Researcher: How does a binder grip a site that combines greasy helical side chains with loops mixing methionine, proline and both kinds of charge? The target is a DUF3347 domain-containing protein from Chitinophagaceae, and the design is an 85-residue minibinder.

Target sequence: MKQLFPGLLIALSIILYSCGENASTAKKEQSSAEQAAPEEATEVKQVKASFTNVDANAMAYIKKITDNYLQIKNALTAGKATDAGDAAKNMGEAIKGFDKSLLSADQKKAYDVQEAGLKENAEHIANSTNDIEHQRERFSNMSEGMYALVKAFGGGKTLYHDHCPMAKDGKGAMWLSETKEIKNPYFGTKMMECGSVEEEIQ

Starting binder: DPDLERQRKENYPNLYKALMRFLDRLAKAKGKESDDLEVKVISFRPYRVQVSSGILLVLVAEFEIDGVRYAAIVVGEEVTIFEVQ

Modelled complex:
């Protein structure tokens, strides 16, 4: 795809000259850029859950956990800390109510790896309705645990793995979503469209 | 490519730091706090640029801050932010 700004190469040359205080940088500035090419967008990877024989009632519990996670996401996107807390309380109740006897030994082991972190982060989100930024920090950790959970079991519905490279001071953060439309839970309305879909998880 | 991935991972923290400093200066000039500015990300467009020392990953980012369009050009630690007409 061609550049949208005909002056990009000129601006790049000016920037390199202006910033050439480093000897290594100065060496790079001795040659003109030969050709700028857009970095190709990464294709959305298709991912299937690792376990294919999960009890239907167990999947119903996992879907309930997933649906409450998505409600937290949507509340944080909208900047509604009280709603995020309420959804997190419901998520914690869904985790507490999960009948793990429905899982095989291997399935229970995979679930148990994530359970404590999910429960702890849900409690912190539920108890932080006066601090949406703390809720968003906890939501980032929760999203990593949910990702591992849904990679193993599926989420009971199609999910998307999204990533925003500017979140967490430019370190990046991920979340899961129910649609491909990017609605960022870490920035909300300030940077609603920051992100891209990396995976589709069945 | 590990080198392009390393450059990609370095460009975003550098952009973030430069953007935060820019927002502080902009807010001060307007008599506001930086948290009061509305920042919208329009795009992140990475470009590969062939130079004599290899491939540089140049990040071009576009923002709207309180309704005014800005662009940032990022190459490693070198970040330039300017208003777009």
């Amino acid at each position: 795809m061609k550049q949208l700004f005909p002056g990009l190469l000129i601006a790049l040359s000016i920037i390199l000259y202006s910033c050439g205080e480093n000897a290594s940088t100065a060496k790079k500035e001795q040659s003109s850029a030969e050709q700028a090419a857009p970095e190709e967008a990464t294709e959305v990877k298709q991912v299937k859950a690792s376990f294919t024989n999960v009890d239907a009632n167990a999947m119903a519990y996992i879907k309930k956990i997933t649906d409450n996670y998505l409600q937290i996401k949507n509340a944080l996107t909208a900047g509604k800390a009280t709603d995020a807390g309420d959804a997190a309380k419901n998520m914690g109740e869904a985790i507490k109510g999960f009948d793990k006897s429905l899982l095989s030994a291997d399935q229970k082991k995979a679930y148990d790896v994530q359970e404590a972190g999910l429960k702890e982060n849900a409690e912190h989100i539920a108890n932080s309705t006066n601090d949406i930024e703390h809720q968003r920090e906890r939501f980032s950790n929760m999203s990593e645990g949910m990702y591992a959970l849904v990679k193993a079991f599926g989420g009971g519905k199609t999910l998307y793995h999204d990533h925003c490279p500017m979140a967490k001071d430019g370190k990046g953060a991920m979340w899961l979503s129910e649609t491909k439309e990017i609605k960022n839970p870490y920035f909300g309305t300030k940077m609603m469209e920051c992100g891209s879909v990396e995976e589709e998880i069945q | 490519d590990p080198d392009l991935e390393r450059q990609r991972k370095e460009n975003y923290p550098n952009l973030y730091k430069a953007l935060m400093r820019f927002l502080d200066r902009l807010a001060k000039a307007k008599g506001k706090e930086s948290d009061d500015l509305e920042v919208k990300v329009i795009s992140f467009r990475p470009y590969r640029v062939q130079v004599s020392s290899g491939i540089l990953l140049v990040l071009v980012a576009e923002f709207e801050i309180d309704g005014v369009r800005y662009a940032a050009i990022v190459v490693g630690e070198e970040v330039t932010i300017f208003e777009v007409q």

Modeller: It has to cover nonpolar surface while giving polar groups partners or leaving them in water. Every structure and binding outcome here is computed, not measured.

Researcher: What does Arg48Glu do in the binder's first strand?

Modeller: Predicted affinity is about the same, so the starting design remains the current lead. The backbone hydrogen bond to target Ala37 gives way to a glancing contact with Ala33. The binder shifts, its Arg8 and Pro46 lose target Glu39, and its Tyr16 gains target Phe187, which may partly compensate.

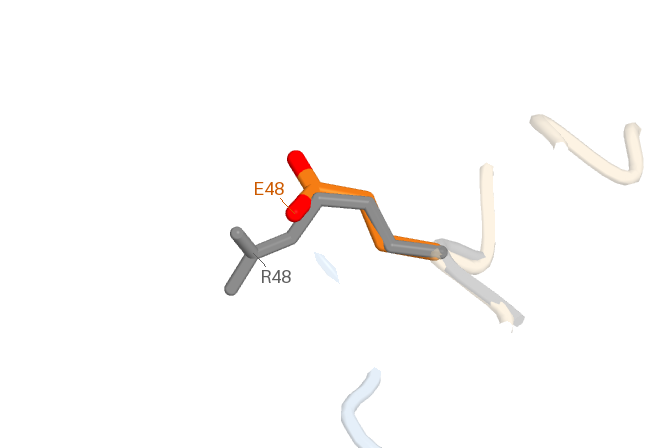
Arg48Glu, with the old binder overlaid on the new pose and no target residue near enough to draw; close-ups show old side chains gray, new ones orange and target residues blue. Only one of the repeated predictions is pictured each time, with dashes for its possible hydrogen bonds; the text follows the consensus of the predictions, so the two can differ.

Researcher: And Leu15Pro+Tyr16Met, in the first helix?

Modeller: The calculation strongly disfavors the pair. Both original residues rest against target Met166, and the tyrosine also hydrogen-bonds to target Asp169. Afterward the binder cannot be placed reliably. Proline may disrupt the helix, and methionine lacks the tyrosine hydroxyl, but their effects cannot be separated.

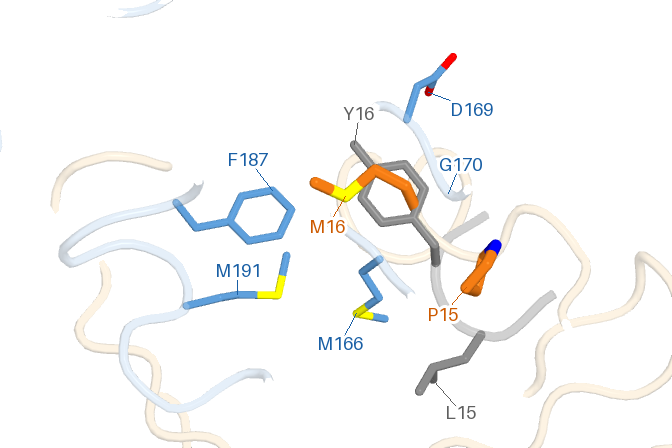
Leu15Pro+Tyr16Met beside target Met166, Asp169, Gly170, Phe187 and Met191.

Researcher: What about Val51Thr, in the first strand?

Modeller: Predicted binding hardly changes, and valine stays. Neither side chain touches the target consistently. The binder shifts and sheds some contacts, including that of its Val58 with target Leu12, at no evident cost.

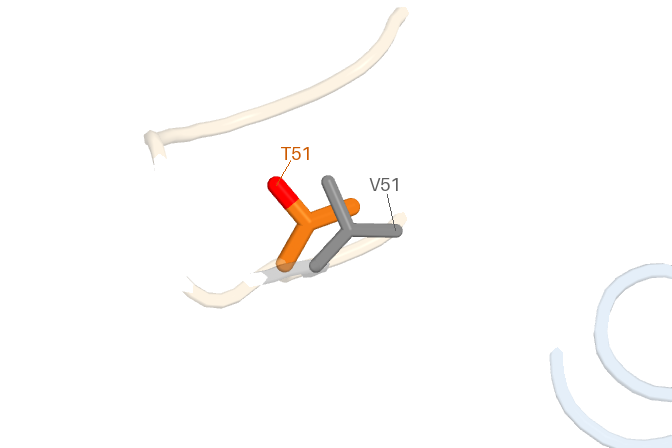
Val51Thr, with the old binder overlaid on the new pose and no target residue within drawing range.

Researcher: How does Pro13Ile fare in the first helix?

Modeller: It is predicted to bind more tightly and becomes the current lead. Both residues lie against target Gly170, and the shifted binder loses packing on target Leu8 and Leu12, so the contacts don't explain the gain. Isoleucine may suit the helix better or fit the glycine more closely.

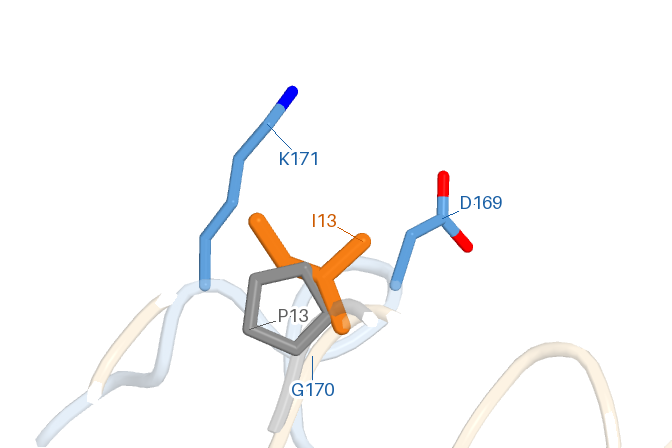
Pro13Ile beside target Asp169, Gly170 and Lys171.

Researcher: What happens with Ser34Trp, in a binder loop?

Modeller: The modelled interface is about as good as before, so serine stays. Serine only grazes target Lys190, whereas tryptophan lies against it and forms a hydrogen bond involving the backbone. The binder shifts, and the added contact brings no net benefit.

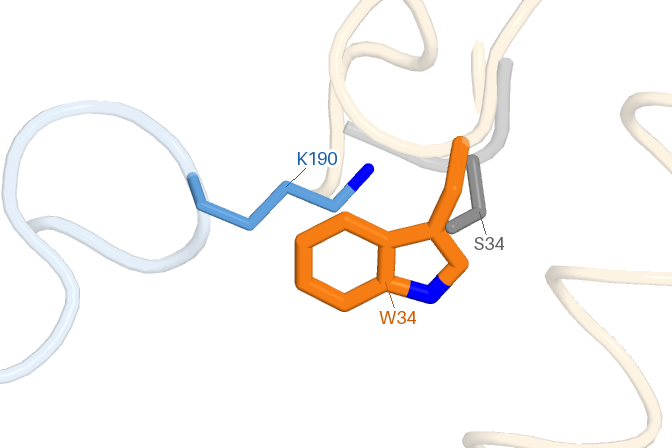
Ser34Trp near target Lys190, with the old binder overlaid on the new pose.

Researcher: And nearby Leu37Thr?

Modeller: Predicted affinity rises, and Thr37 joins Ile13 in the current lead. Leucine has no persistent target contact, while threonine brushes target Lys190. As the binder moves, its Ser34 gains a backbone hydrogen bond with that lysine and its Asp35 loses a salt bridge to it. A smaller, polar residue may help the loop settle.

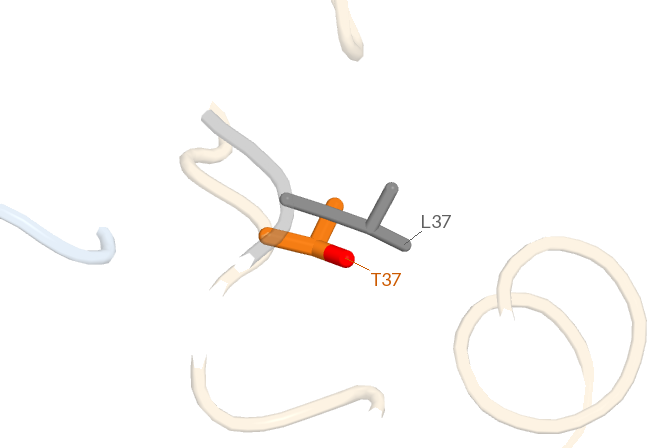
Leu37Thr, with the old binder overlaid on the new pose and no target residue close enough to show.

Researcher: What does Ile13Asp do?

Modeller: Predicted affinity falls sharply, so isoleucine stays. Aspartate sits against target Asp169 instead of Gly170. Binder Tyr16 loses both of those residues, including its hydrogen bond, and joins binder Leu19 against target Met191. Repulsion between the aspartates, absent with proline or isoleucine, is a plausible cause.

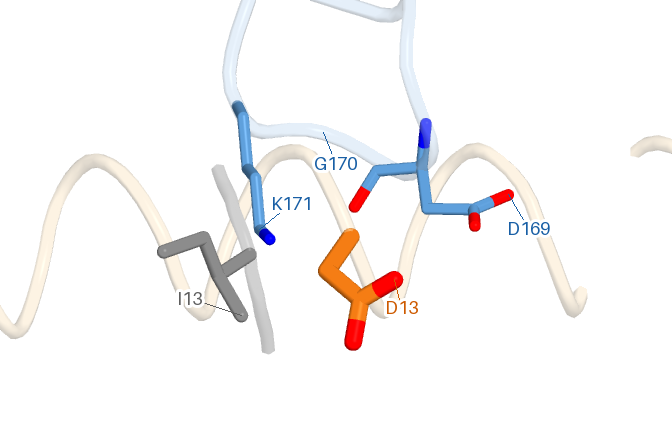
Ile13Asp beside target Asp169, Gly170 and Lys171.

Researcher: How about Val41Ile, in the loop before the first strand?

Modeller: The calculation has no real preference, and the current lead stands. Either side chain covers target Met191 and Cys194, although with isoleucine, binder Val39 no longer rests on that methionine.

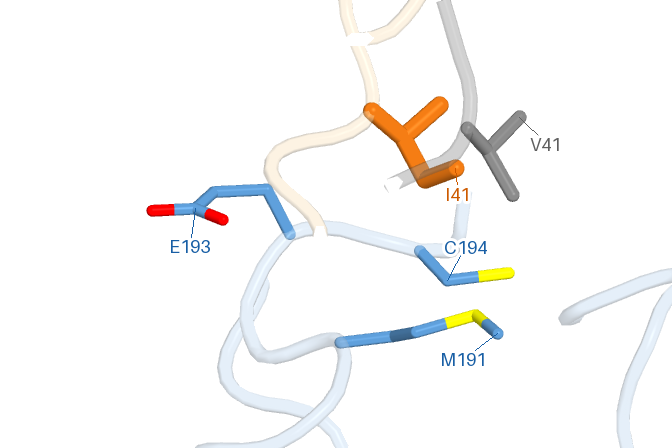
Val41Ile with target Met191, Glu193 and Cys194.

Researcher: And Val41Arg+Pro46Arg, in that loop and strand?

Modeller: The modelled interface improves greatly, and both enter the current lead. Binder Arg41 trades packing on target Met191 and Cys194 for a backbone hydrogen bond with Glu193. Binder Arg46 keeps the backbone bond and packing with target Glu39 and adds a salt bridge.

Elsewhere, binder Leu19 reaches target Met166 and binder Glu38 reaches target Thr189. At target Lys190, the binder's Asp35 salt bridge returns and its Ser34 bond goes. Positive charge near target glutamates plausibly helps, but neither substitution can be credited alone.

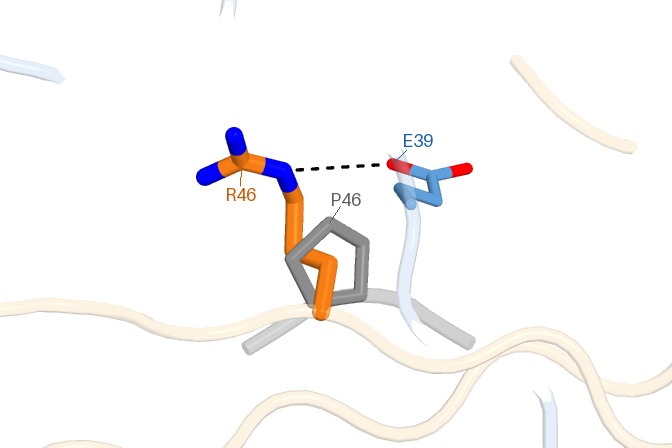
Pro46Arg with target Glu39.

Researcher: What comes of Glu38His, in the loop?

Modeller: Predicted affinity holds level, and glutamate stays. Both residues lean on target Thr189, suggesting that this contact doesn't need a negative charge.

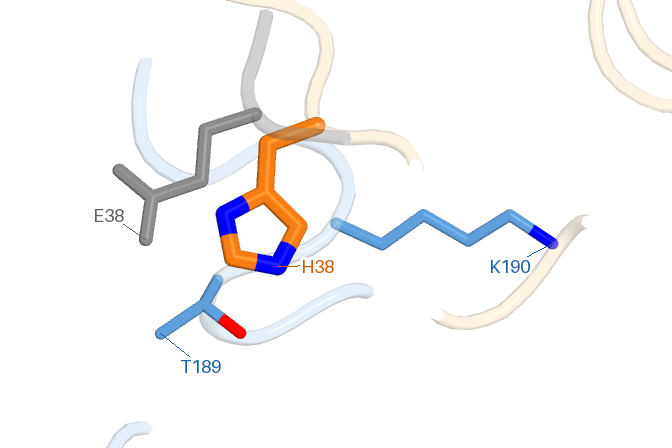
Glu38His beside target Thr189 and Lys190.

Researcher: And Glu62Arg, in the second strand?

Modeller: It is predicted to bind about as well, leaving the current lead unchanged. Glutamate has no lasting target contact, and arginine just reaches target Cys19. The binder shifts, giving up its salt bridge to target Lys190 and some packing on target Leu8 and Leu12.

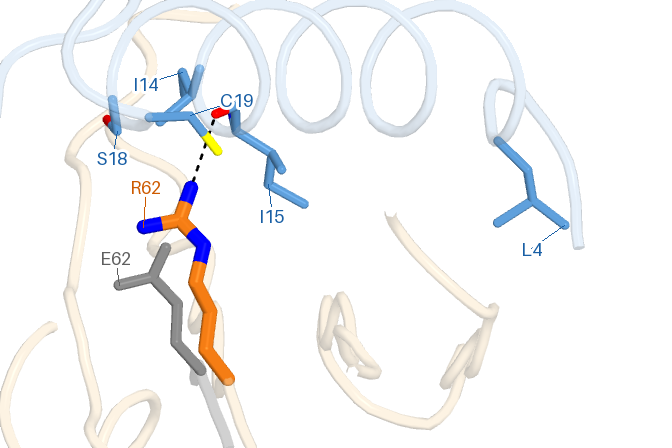
Glu62Arg with target Leu4, Ile14, Ile15, Ser18 and Cys19.

Researcher: What about Tyr12Lys+Ile42Thr, in the first helix and the loop?

Modeller: This design is predicted to bind far more weakly and is dropped. In the current lead, the tyrosine covers target Pro165, and the isoleucine covers target Met191 and Cys194. With both replaced, no dependable binding arrangement emerges. Lost nonpolar packing is a likely reason, though either substitution could be responsible.

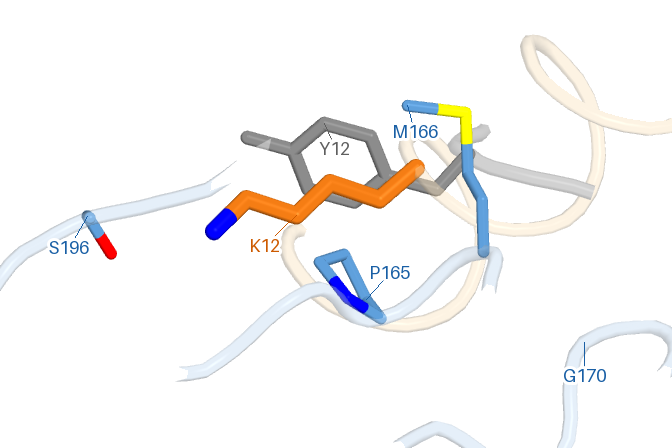
Tyr12Lys with target Pro165, Met166, Gly170 and Ser196.

Researcher: How does Phe44Trp do in the first strand?

Modeller: The modelled interface deteriorates, so phenylalanine stays. Tryptophan keeps target Pro165 and Cys194 but loses Met166. Binder Leu19 also loses that methionine while binder Ile42 gains it, and packing on target Leu8 and Leu12 thins. The larger ring may disturb the surrounding fit.

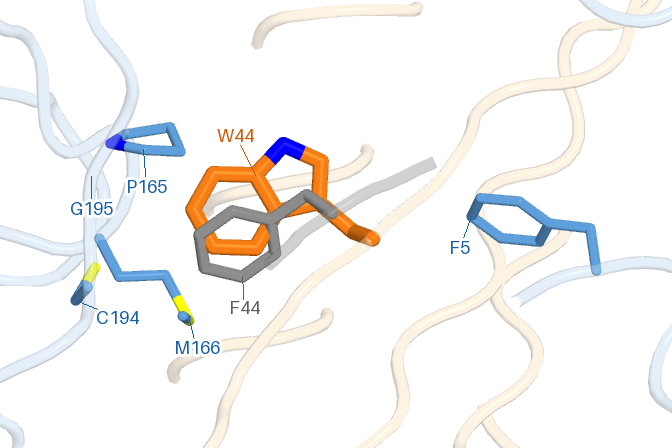
Phe44Trp among target Phe5, Pro165, Met166, Cys194 and Gly195.

Researcher: And Leu19Ala, in the first helix?

Modeller: Predicted affinity falls, and leucine is retained. It presses against target Met166, which alanine scarcely reaches, and binder Glu38 also loses target Thr189. Alanine is probably too short to cover the methionine.

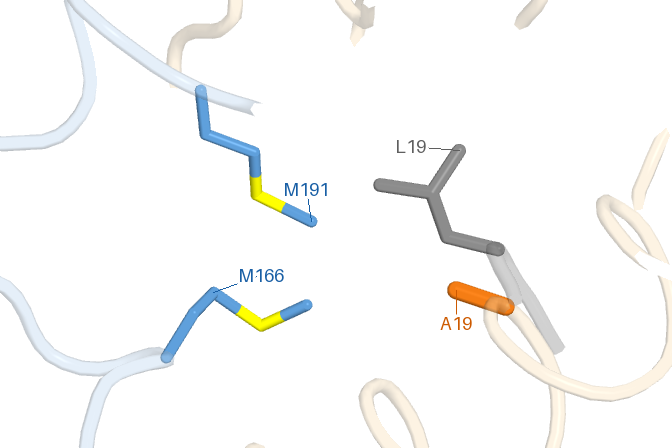
Leu19Ala beside target Met166 and Met191.

Researcher: What does Val39Tyr do in the loop?

Modeller: It is heavily disfavored by the calculation, so valine stays. Both residues bond backbone to backbone with target Lys190 and touch target Met191, and binder Glu38 even gains contact with the lysine. The contacts don't account for the drop, though the bulky ring might strain the loop.

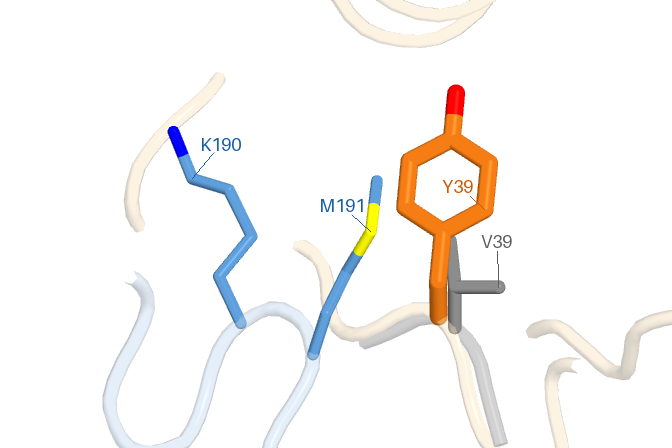
Val39Tyr with target Lys190 and Met191.

Researcher: And Val58Leu+Ile73Met, in the second and third strands?

Modeller: Predicted binding is essentially unchanged, and neither is kept. Binder position 58 still meets target Leu12. Position 73 keeps target Leu8 and Ile15 while exchanging Ala11 for Leu12, and binder Tyr47 gains target Ala36. This helical face seems to accept different hydrophobic shapes.

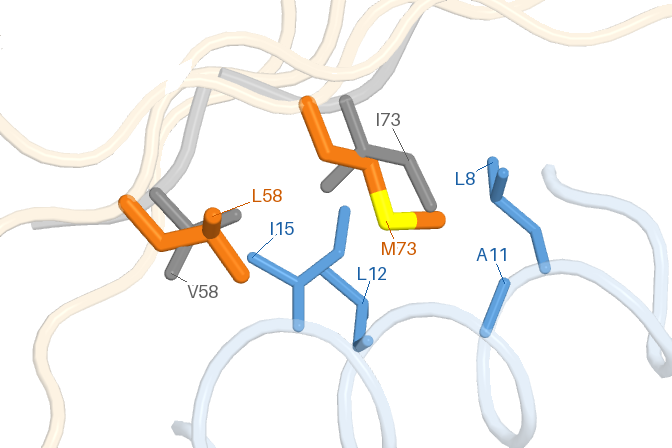
Val58Leu+Ile73Met with target Leu8, Ala11, Leu12 and Ile15.

Researcher: What happens with Tyr12Arg?

Modeller: Predicted affinity falls steeply, and tyrosine stays. Without its ring against target Pro165, the binder has no reliable placement. Aromatic rings stack well on proline, and a flexible, charged chain is probably a poor replacement, consistent with the earlier design containing lysine here.

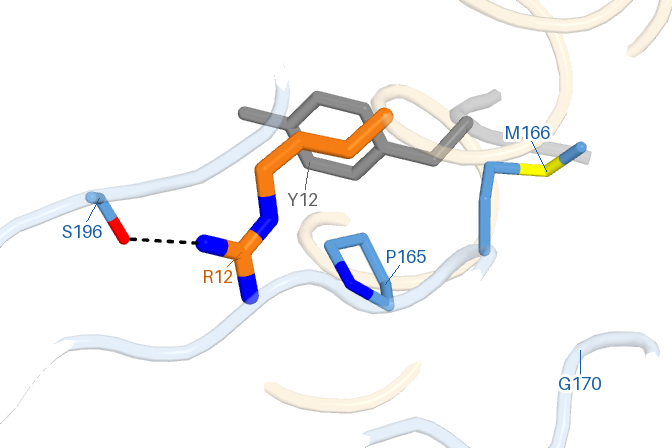
Tyr12Arg with target Pro165, Met166, Gly170 and Ser196.

Researcher: Which design is best overall?

Modeller: The one carrying Pro13Ile+Leu37Thr+Val41Arg+Pro46Arg. It is predicted to bind far more tightly than the start, with a confidently modelled interface.

Its sequence: DPDLERQRKENYINLYKALMRFLDRLAKAKGKESDDTEVKRISFRRYRVQVSSGILLVLVAEFEIDGVRYAAIVVGEEVTIFEVQ

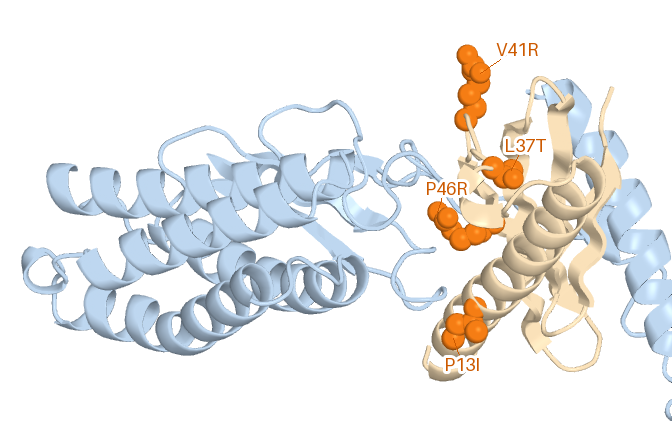
The whole final complex, with the target pale blue, the binder pale orange and the side chains of Pro13Ile+Leu37Thr+Val41Arg+Pro46Arg as orange spheres.

Researcher: So what does this target want from a binder?

Modeller: The predictions favor closely fitted nonpolar cover for target Pro165, Met166, Met191 and Cys194. The binder supplies it through aromatic Tyr12, Tyr16 and Phe44 and aliphatic Leu15, Leu19, Val39 and Ile42, although positions 15, 16 and 42 are changed only in pairs. Isoleucine is favored at binder position 13, against target Gly170, and threonine at loop position 37.

Around that core, they favor binder Arg41 and Arg46 together, near target Glu193 and Glu39, in a design that keeps backbone hydrogen bonds to target Ala37, Glu39 and Lys190. Hydrophobic binder positions 58, 60 and 73 meet the target helix bearing Leu8, Leu12 and Ile15, where the fit appears more forgiving.

On the binder, the predictions argue against positive charge at 12, aspartate at 13, Leu15Pro+Tyr16Met, shortening Leu19 to alanine, and the extra bulk of tyrosine at 39 or tryptophan at 44.